# Nanobody recognition of a nucleotidyltransferase domain protein

The target is a bacterial polymerase beta nucleotidyltransferase domain-containing protein.

Target sequence: MEEENMKQIEEICKKYGIALCYIFGSRKEEGKALLEGNHIEQTDVESDIDFAVLFTKPPENSLEVYASLSLDLEEIVSPFKPDLLFLHEVDHLIQLEAIKGINIFSVNEKYREAHEEKVMMFASDELEIFKLNEGEFFEAIDNGYFEFEYKADRG

Starting nanobody sequence: EVQLVESGGGLVQPGGSLRLSCAASGFTFSTYTMGWFRQAPGQEREFVALISWYLGITDYSDSARGRFTISRDNAKNTVYLQMNSLKPEDTGVYFCAASSEIYTSDSEEYDYWGQGTQVTVSS

Here is the predicted structure of the unmutated complex.
């Protein structure tokens, strides 16, 4: 039933010393439904369920942990594949995409709230720097410095 | 052998400031949450502030928020508590503590404790 998969998530998170776990990206609602024990019509076996984790303590052998954790998650989301992200290894703009997802495990809710607030703050600062650089780029275009199109993914 | 050694306590007038330090050794400081607790005579030890190892996430008791600032220097294995606008009710023994939990204000979840340093706020 729905609680069995969520209990498996809790046990996996405890096994690996995970402090926060998210599902995110375009498949987050399908991922949530799978964890709740709901049936999902499978039309694309190459679709990934994006997971993001923050460890209580960084693993000493991250490649080994990545492999074993991915296998454990795959048992829950099969036939979909898990796509696993370690939050402390990526920049804050990517961390922001993770926290916009669905939190499926937390060791402490006050910590989760404080973590998300910090990520939003740091990501906002980085986005402002990006917008300044983008503005300088478009200003150069207006002054005739470039003659080609530019497309920003996050902007 | 783990050691947490507090310093910086003393006697100060109301409205004054003190900066506490806690030098740590015997564990991997950079992956532990550090906390400050205090205990007044005849009272239970109470949470004052914490700082997690990741992203500099901090939390404070209601009485400390806005007046106290916790910080850490992983290169020196040291945690600090800057105490401003001190009040007589801040009087007590201040303890440095370390936890392997990423975030906790529960004293029972702290693994290591210092001996404490006395802070007295009095006219």
């Amino acid at each position: 039933m729905e609680e069995e998969n969520m209990k498996q998530i809790e046990e996996i998170c405890k096994k690996y010393g995970i402090a926060l776990c998210y599902i995110f990206g375009s498949r987050k609602e399908e991922g949530k439904a799978l964890l709740e024990g709901n049936h999902i019509e499978q039309t694309d076996v190459e679709s990934d369920i994006d997971f993001a984790v923050l460890f209580t303590k960084p693993p000493e052998n991250s490649l080994e942990v990545y492999a074993s954790l991915s296998l454990d998650l795959e048992e829950i989301v099969s036939p979909f594949k898990p796509d696993l992200l370690f939050l402390h290894e990526v920049d804050h703009l990517i961390q922001l995409e993770a926290i916009k997802g669905i939190n499926i495990f937390s060791v402490n809710e006050k910590y989760r709230e404080a973590h998300e607030e910090k990520v939003m703050m740091f990501a906002s600062d980085e986005l402002e720097i990006f917008k300044l650089n983008e503005g300088e780029f478009f200003e150069a275009i207006d002054n005739g410095y470039f003659e080609f199109e530019y497309k920003a993914d996050r902007g | 052998e783990v050691q947490l050694v507090e310093s910086g306590g003393g006697l100060v007038q109301p409205g004054g400031s003190l900066r506490l330090s806690c030098a740590a050794s015997g564990f991997t400081f950079s992956t532990y949450t550090m906390g400050w607790f205090r205990q007044a005579p005849g009272q239970e030890r109470e949470f004052v502030a914490l700082i997690s190892w990741y992203l500099g996430i901090t939390d404070y008791s209601d009485s400390a928020r806005g007046r106290f600032t916790i910080s850490r220097d992983n290169a020196k294995n040291t945690v600090y508590l800057q105490m401003n606008s001190l009040k007589p009710e801040d009087t007590g023994v201040y303890f440095c503590a370390a936890s392997s939990e990423i975030y906790t204000s529960d004293s029972e979840e702290y693994d290591y404790w210092g001996q404490g340093t006395q802070v007295t706020v009095s006219s």

All structures and effects on binding come from a structure prediction model and its assessment of the interface, not from measurement.

## The CDR2 patch and its CDR3 flank

The first design puts phenylalanine in place of Tyr54 and arginine in place of Leu55, both in the binder's CDR2. Predicted affinity falls sharply. Originally, Tyr54 rests against target Leu54, His88 and His115 and hydrogen-bonds to Gln95, while binder Leu55 lies on target Lys118 and Phe122. The variant cannot be placed reliably, but the lost hydroxyl and a positive charge near Lys118 are plausible costs.

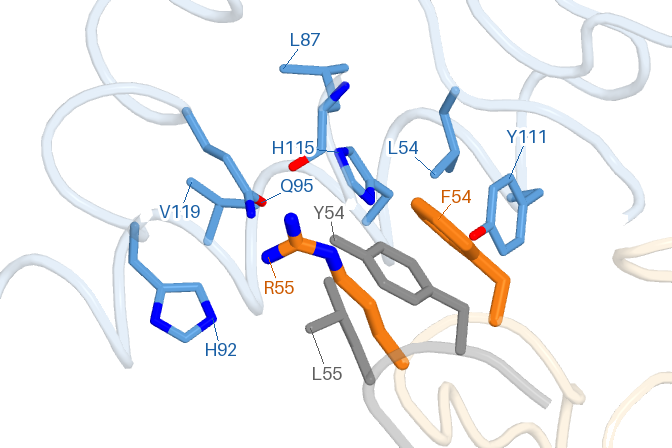
Phenylalanine at 54 and arginine at 55 (orange, old side chains gray), overlaid on the earlier pose near target Leu54, Gln95 and His115 (blue). These views use one predicted model apiece and draw its polar contacts as dashes; some don't hold up in repeat predictions, and the text doesn't count them.

With phenylalanine in place of Leu55, methionine in place of Ile57 and serine in place of CDR3's Tyr103, the nanobody is expected to be a much weaker binder. Ile57 ordinarily meets target Tyr111, Ala114, His115 and Lys118, and Tyr103 meets target Asn108 and Tyr111. The new contacts are uncertain, though reshaping three side chains may spoil the fit to this largely helical surface.

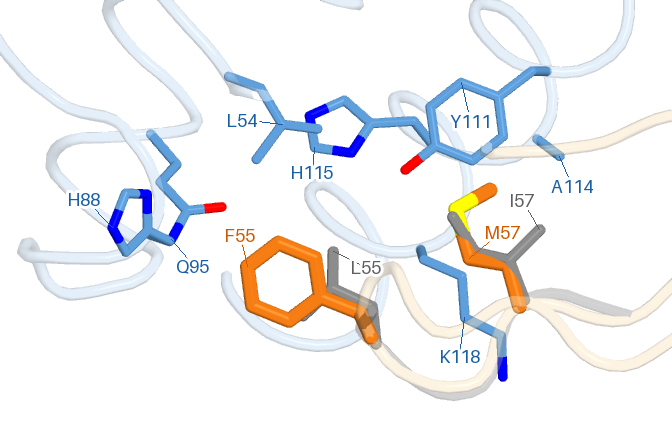
Phenylalanine at 55 and methionine at 57, overlaid on the earlier pose near target Ala114, His115 and Lys118.

Serine in place of Asp59, phenylalanine in place of Ile102 and glutamate in place of Tyr103 give a design far inferior by the score. Serine cannot keep Asp59's salt bridge to target Lys110, and phenylalanine may crowd Ile102's site against target Ala19, Thr56 and Tyr111. No dependable structure confirms either explanation.

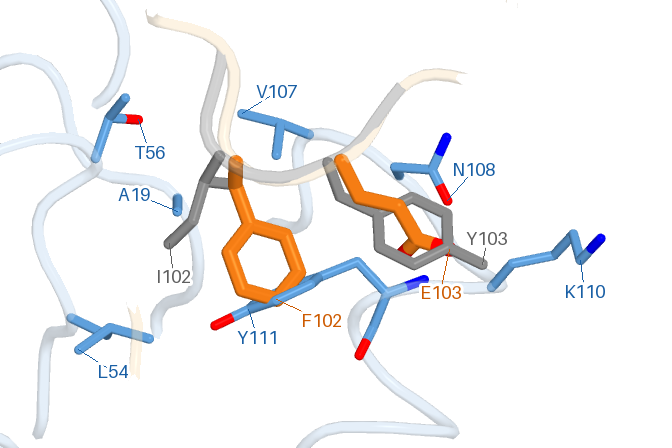
Phenylalanine at 102 and glutamate at 103, overlaid on the earlier pose near target Ala19, Thr56 and Tyr111.

## Around the target's Thr56 loop

The next design has serine in place of CDR1's Thr31, isoleucine in place of Tyr54 and tyrosine in place of CDR3's Glu101. Predicted affinity decreases greatly, and the binding geometry is unresolved. Thr31 only grazes target Lys57 and Pro58, as Glu101 does target Thr56, so losing the well-packed Tyr54 ring is the likeliest cause.

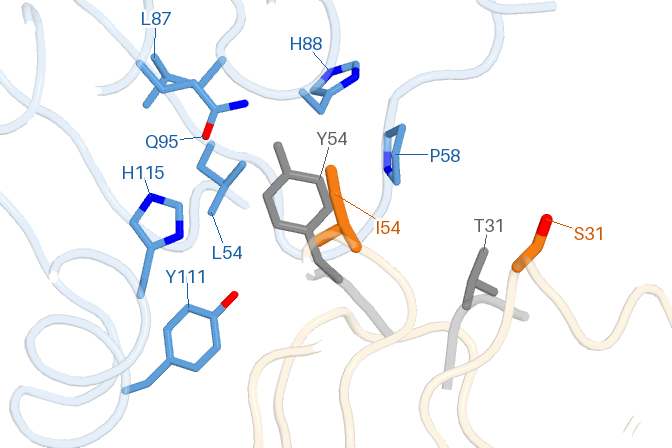
Isoleucine at 54 and serine at 31, with target Leu54, Pro58, His88 and His115.

Alanine in place of Trp53, with arginine in place of Glu101, makes predicted affinity fall steeply. In CDR2, Trp53 covers target Thr56 and Pro58 and hydrogen-bonds to the Thr56 backbone. A methyl group probably cannot replace that indole, although the variant's contacts are unknown and neither mutation is isolated.

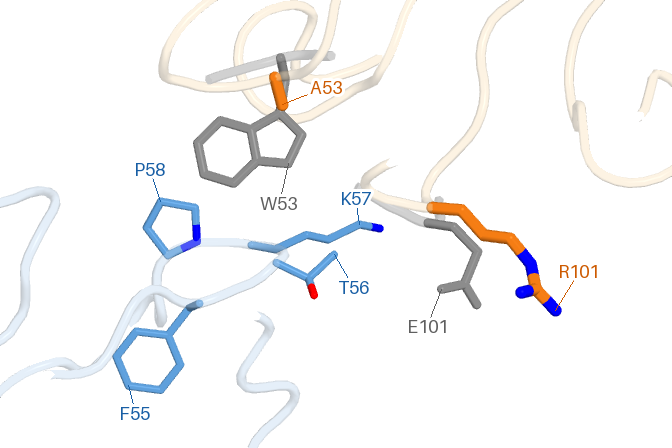
Alanine at 53 and arginine at 101, with target Thr56, Lys57 and Pro58.

## Beside target Tyr111 and His115

Tryptophan in place of Tyr32, leucine in place of Ser52 and valine in place of Tyr103 alter all three CDRs. Predicted affinity rises, and this becomes the working design. Leu52 packs against target Tyr111, which serine only brushed, while Val103 gives up the tyrosine's contacts and position 32 has no steady partner in either form. Binder Tyr54 gains a hydrogen bond to target His115, and Trp53 loses its packing on target Thr56. No single mutation can take the credit yet.

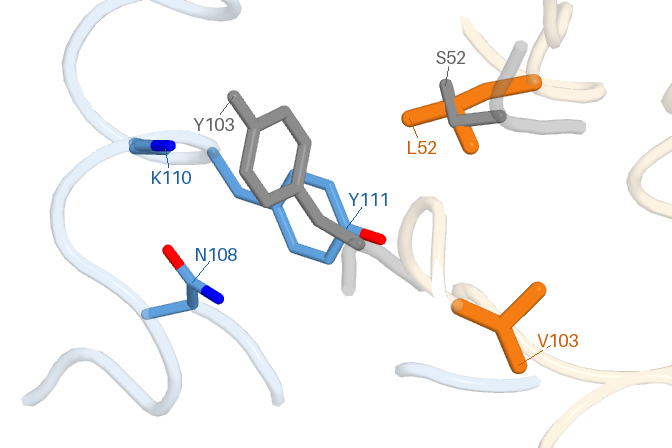
Valine at 103 and leucine at 52, with target Asn108, Lys110 and Tyr111.

Histidine in place of Tyr54, alone, is inferior by the score. The tyrosine sits among target Leu54, Leu87, His88 and His115, hydrogen-bonded to the last. Histidine's placement is uncertain, but its smaller, more polar ring probably fills this site less well.

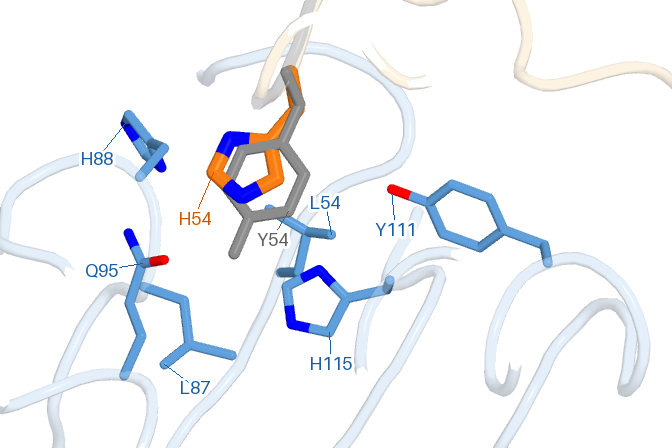
Histidine at 54, with target Leu54, Leu87, His88 and His115.

With serine back in place of Leu52, predicted affinity increases, and the mutation is kept. Position 52 loses its contact with target Tyr111, but binder Val103 now reaches that ring and Ile102 gains target Leu54. The smaller residue may leave CDR3 room to settle.

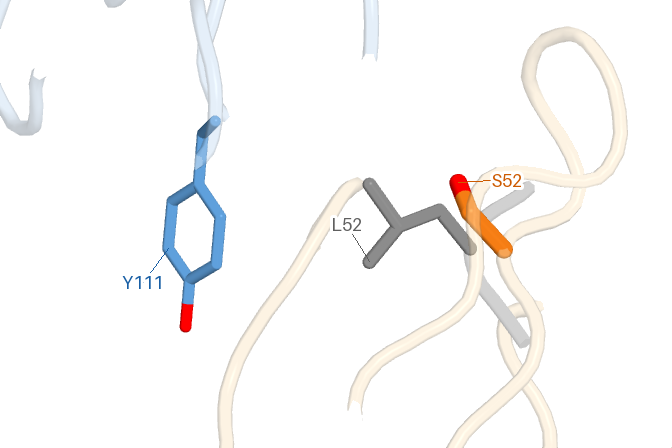
Serine in place of Leu52, with target Tyr111.

## The Phe122 edge and the target's lysines

A design with asparagine in place of Ser52, glycine in place of Leu55 and tyrosine in place of Val103 is expected to be a far weaker binder. No clear binding mode emerges. Ser52 has no steady contact to lose, but glycine removes the side chain covering target Lys118 and Phe122, and tyrosine may disturb valine's fit against target Tyr111.

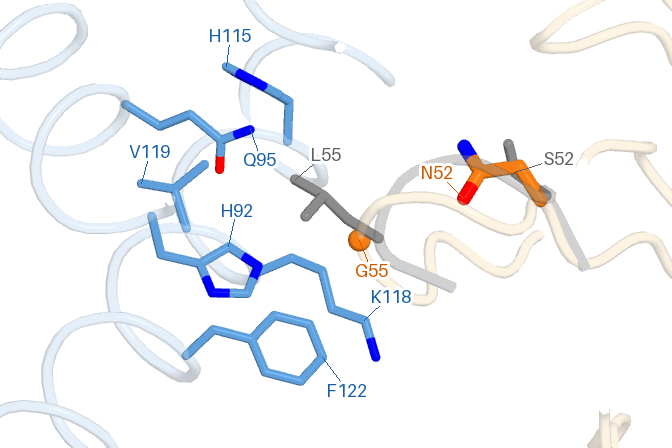
Glycine at 55 and asparagine at 52, overlaid on the earlier pose near target His115, Lys118 and Phe122.

Valine in place of Leu55, aspartate in place of Ser100 and phenylalanine in place of Val103 are together far inferior by the score. In CDR3, Ser100 touches and hydrogen-bonds to target Lys57. Aspartate could in principle pair with that lysine, but no trustworthy complex shows it. Valine may fall short of target Phe122, and phenylalanine adds bulk beside target Tyr111.

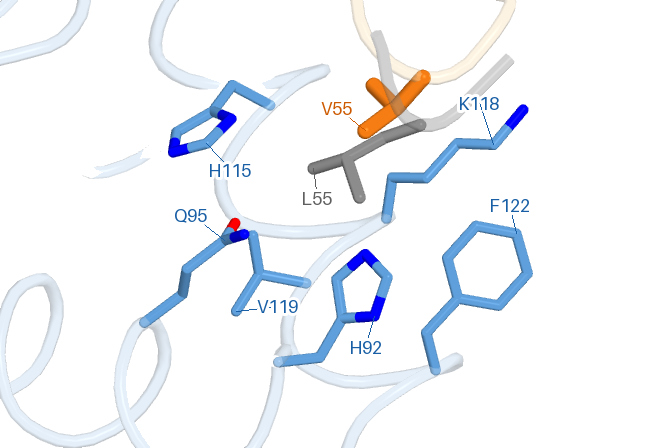
Valine at 55, with target Lys118, Val119 and Phe122.

Next come asparagine in place of Asp59, lysine in place of Ser100 and arginine in place of Glu101. Predicted affinity decreases sharply, leaving the new contacts undefined. The binder loses the charge that pairs with target Lys110 and gains two positive charges near target Lys57, so poorer electrostatics are a reasonable inference.

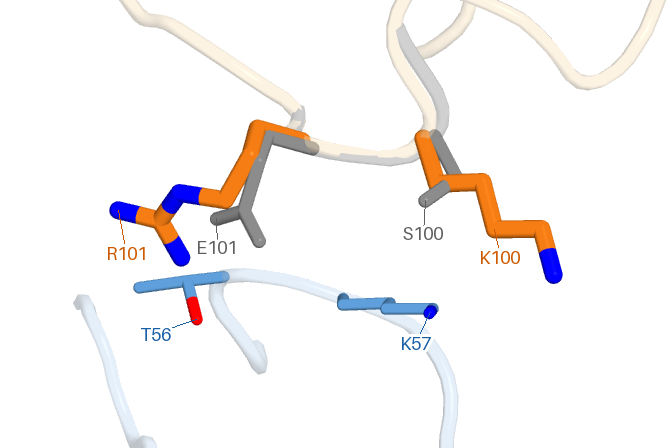
Arginine at 101 and lysine at 100, overlaid on the earlier pose near target Thr56 and Lys57.

Leucine in place of Tyr54, with glycine in place of Leu55, is expected to give a much weaker binder. Its orientation is uncertain, but leucine cannot make the tyrosine's hydrogen bond to target His115, and glycine presumably leaves target Lys118 and Phe122 uncovered.

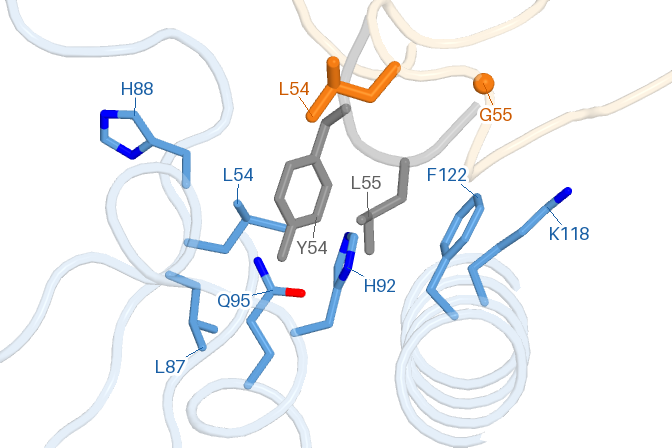
Leucine at 54 and glycine at 55, overlaid on the earlier pose near target His88, Lys118 and Phe122.

## CDR3 contacts and the helical face

Tyrosine returns in place of Trp32, alongside arginine in place of Glu101. The result is superior by the score and becomes the working design. Where glutamate only skims target Thr56 and Lys57, Arg101 hydrogen-bonds to Thr56, although binder Ile102 stops packing on that residue. Position 32 still has no steady contact, so the new bond is a plausible, unisolated cause. The earlier losses involving Arg101 may reflect its companion mutations.

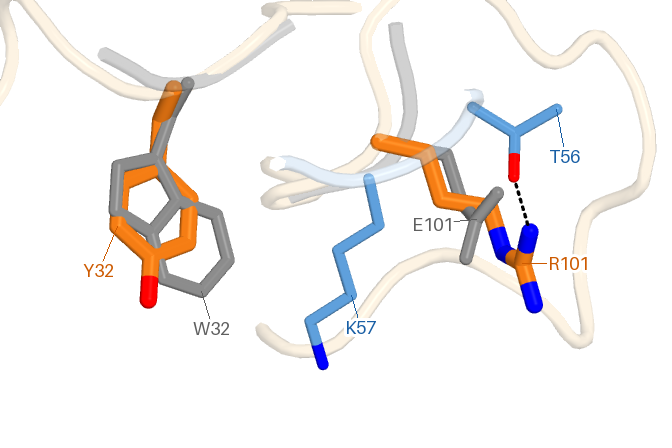
Arginine at 101 and tyrosine at 32, with target Thr56 and Lys57.

With leucine in place of Tyr54, glycine in place of Leu55 and valine in place of Ile57, predicted affinity falls a long way. The complex is poorly defined. Beyond the likely losses at 54 and 55, valine shortens a side chain that rests on target Ala114 and His115, though its own effect cannot be separated.

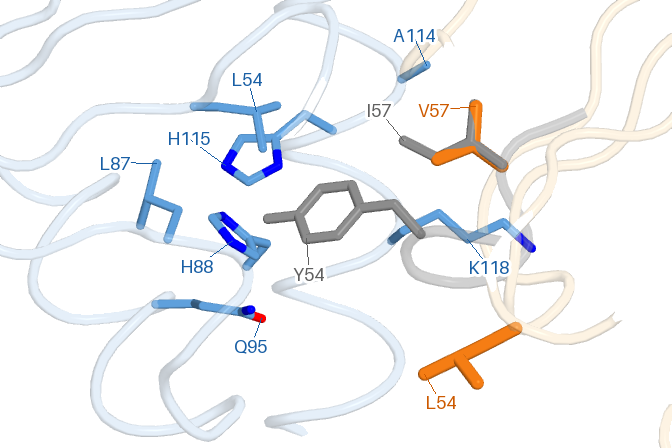
Leucine at 54 and valine at 57, overlaid on the earlier pose near target His88, Ala114 and His115.

Tyrosine in place of Val103, as a single mutation, makes predicted affinity decrease. Both residues lie against target Tyr111, and the variant even adds packing of binder Ile57 on Tyr111 and binder Ile102 on target Thr56. The contacts do not explain the preference for valine.

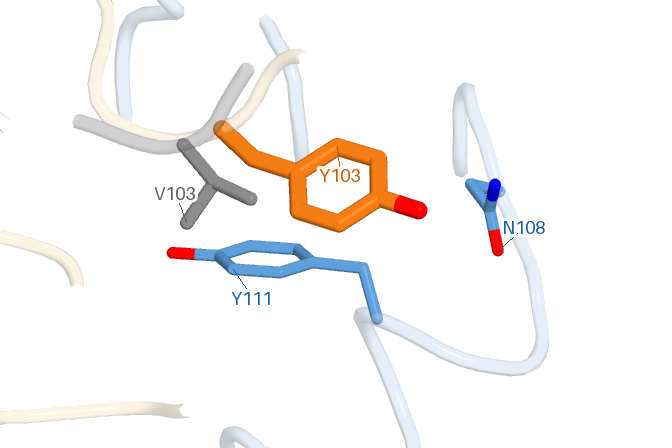
Tyrosine at 103, with target Asn108 and Tyr111.

Glycine in place of Tyr54, lysine in place of Leu55 and glycine in place of Ser100 leave the design far inferior by the score, with no reliable placement. Ser100 now makes only glancing contact with target Lys57 and Pro58. More probable causes are the missing ring beside target His115 and a like charge facing target Lys118.

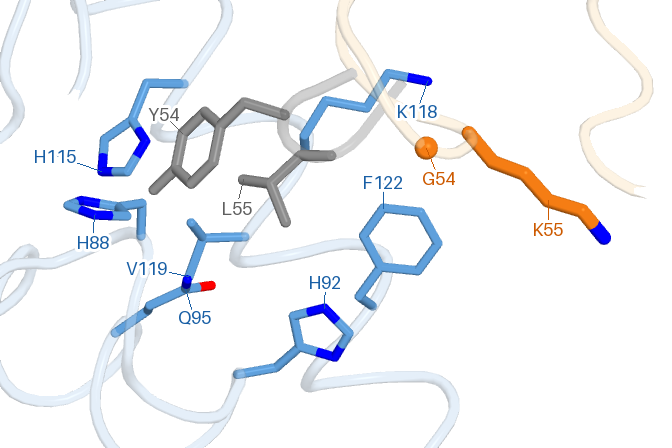
Lysine at 55 and glycine at 54, overlaid on the earlier pose near target His115, Lys118 and Phe122.

## The whole interface

The best design is the working design that combines Tyr32, Ser52, Arg101 and Val103. Its only net mutations are arginine in place of Glu101 and valine in place of Tyr103. It is far superior to the start by the score, and its interface is predicted with moderate confidence.

Final sequence: EVQLVESGGGLVQPGGSLRLSCAASGFTFSTYTMGWFRQAPGQEREFVALISWYLGITDYSDSARGRFTISRDNAKNTVYLQMNSLKPEDTGVYFCAASSRIVTSDSEEYDYWGQGTQVTVSS

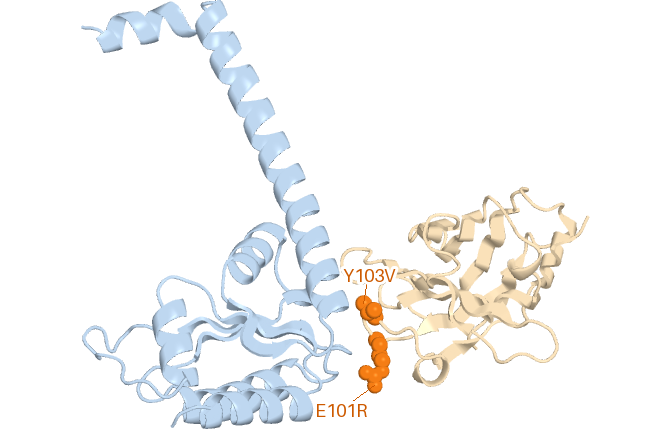
The final complex, with the target pale blue, the binder pale orange and the side chains that differ from the start as orange spheres.

The predictions favor an aromatic and aliphatic CDR2: tryptophan at 53 against target Pro58 and His88, tyrosine at 54 packed against and hydrogen-bonded to His115, leucine at 55 over Lys118 and Phe122, and isoleucine at 57 beside Ala114. Aspartate at 59 pairs with target Lys110, which also lies near the like-charged framework Arg65. Of these preferences, only the tyrosine is tested alone.

In CDR3, they favor arginine at 101 bonded to target Thr56, isoleucine at 102 on target Leu54 with a backbone hydrogen bond to Thr56, and valine over tyrosine at 103 against target Tyr111. They disfavor leucine in place of serine at binder position 52, and combinations that shrink 53, replace 54 or 55, or neutralize 59.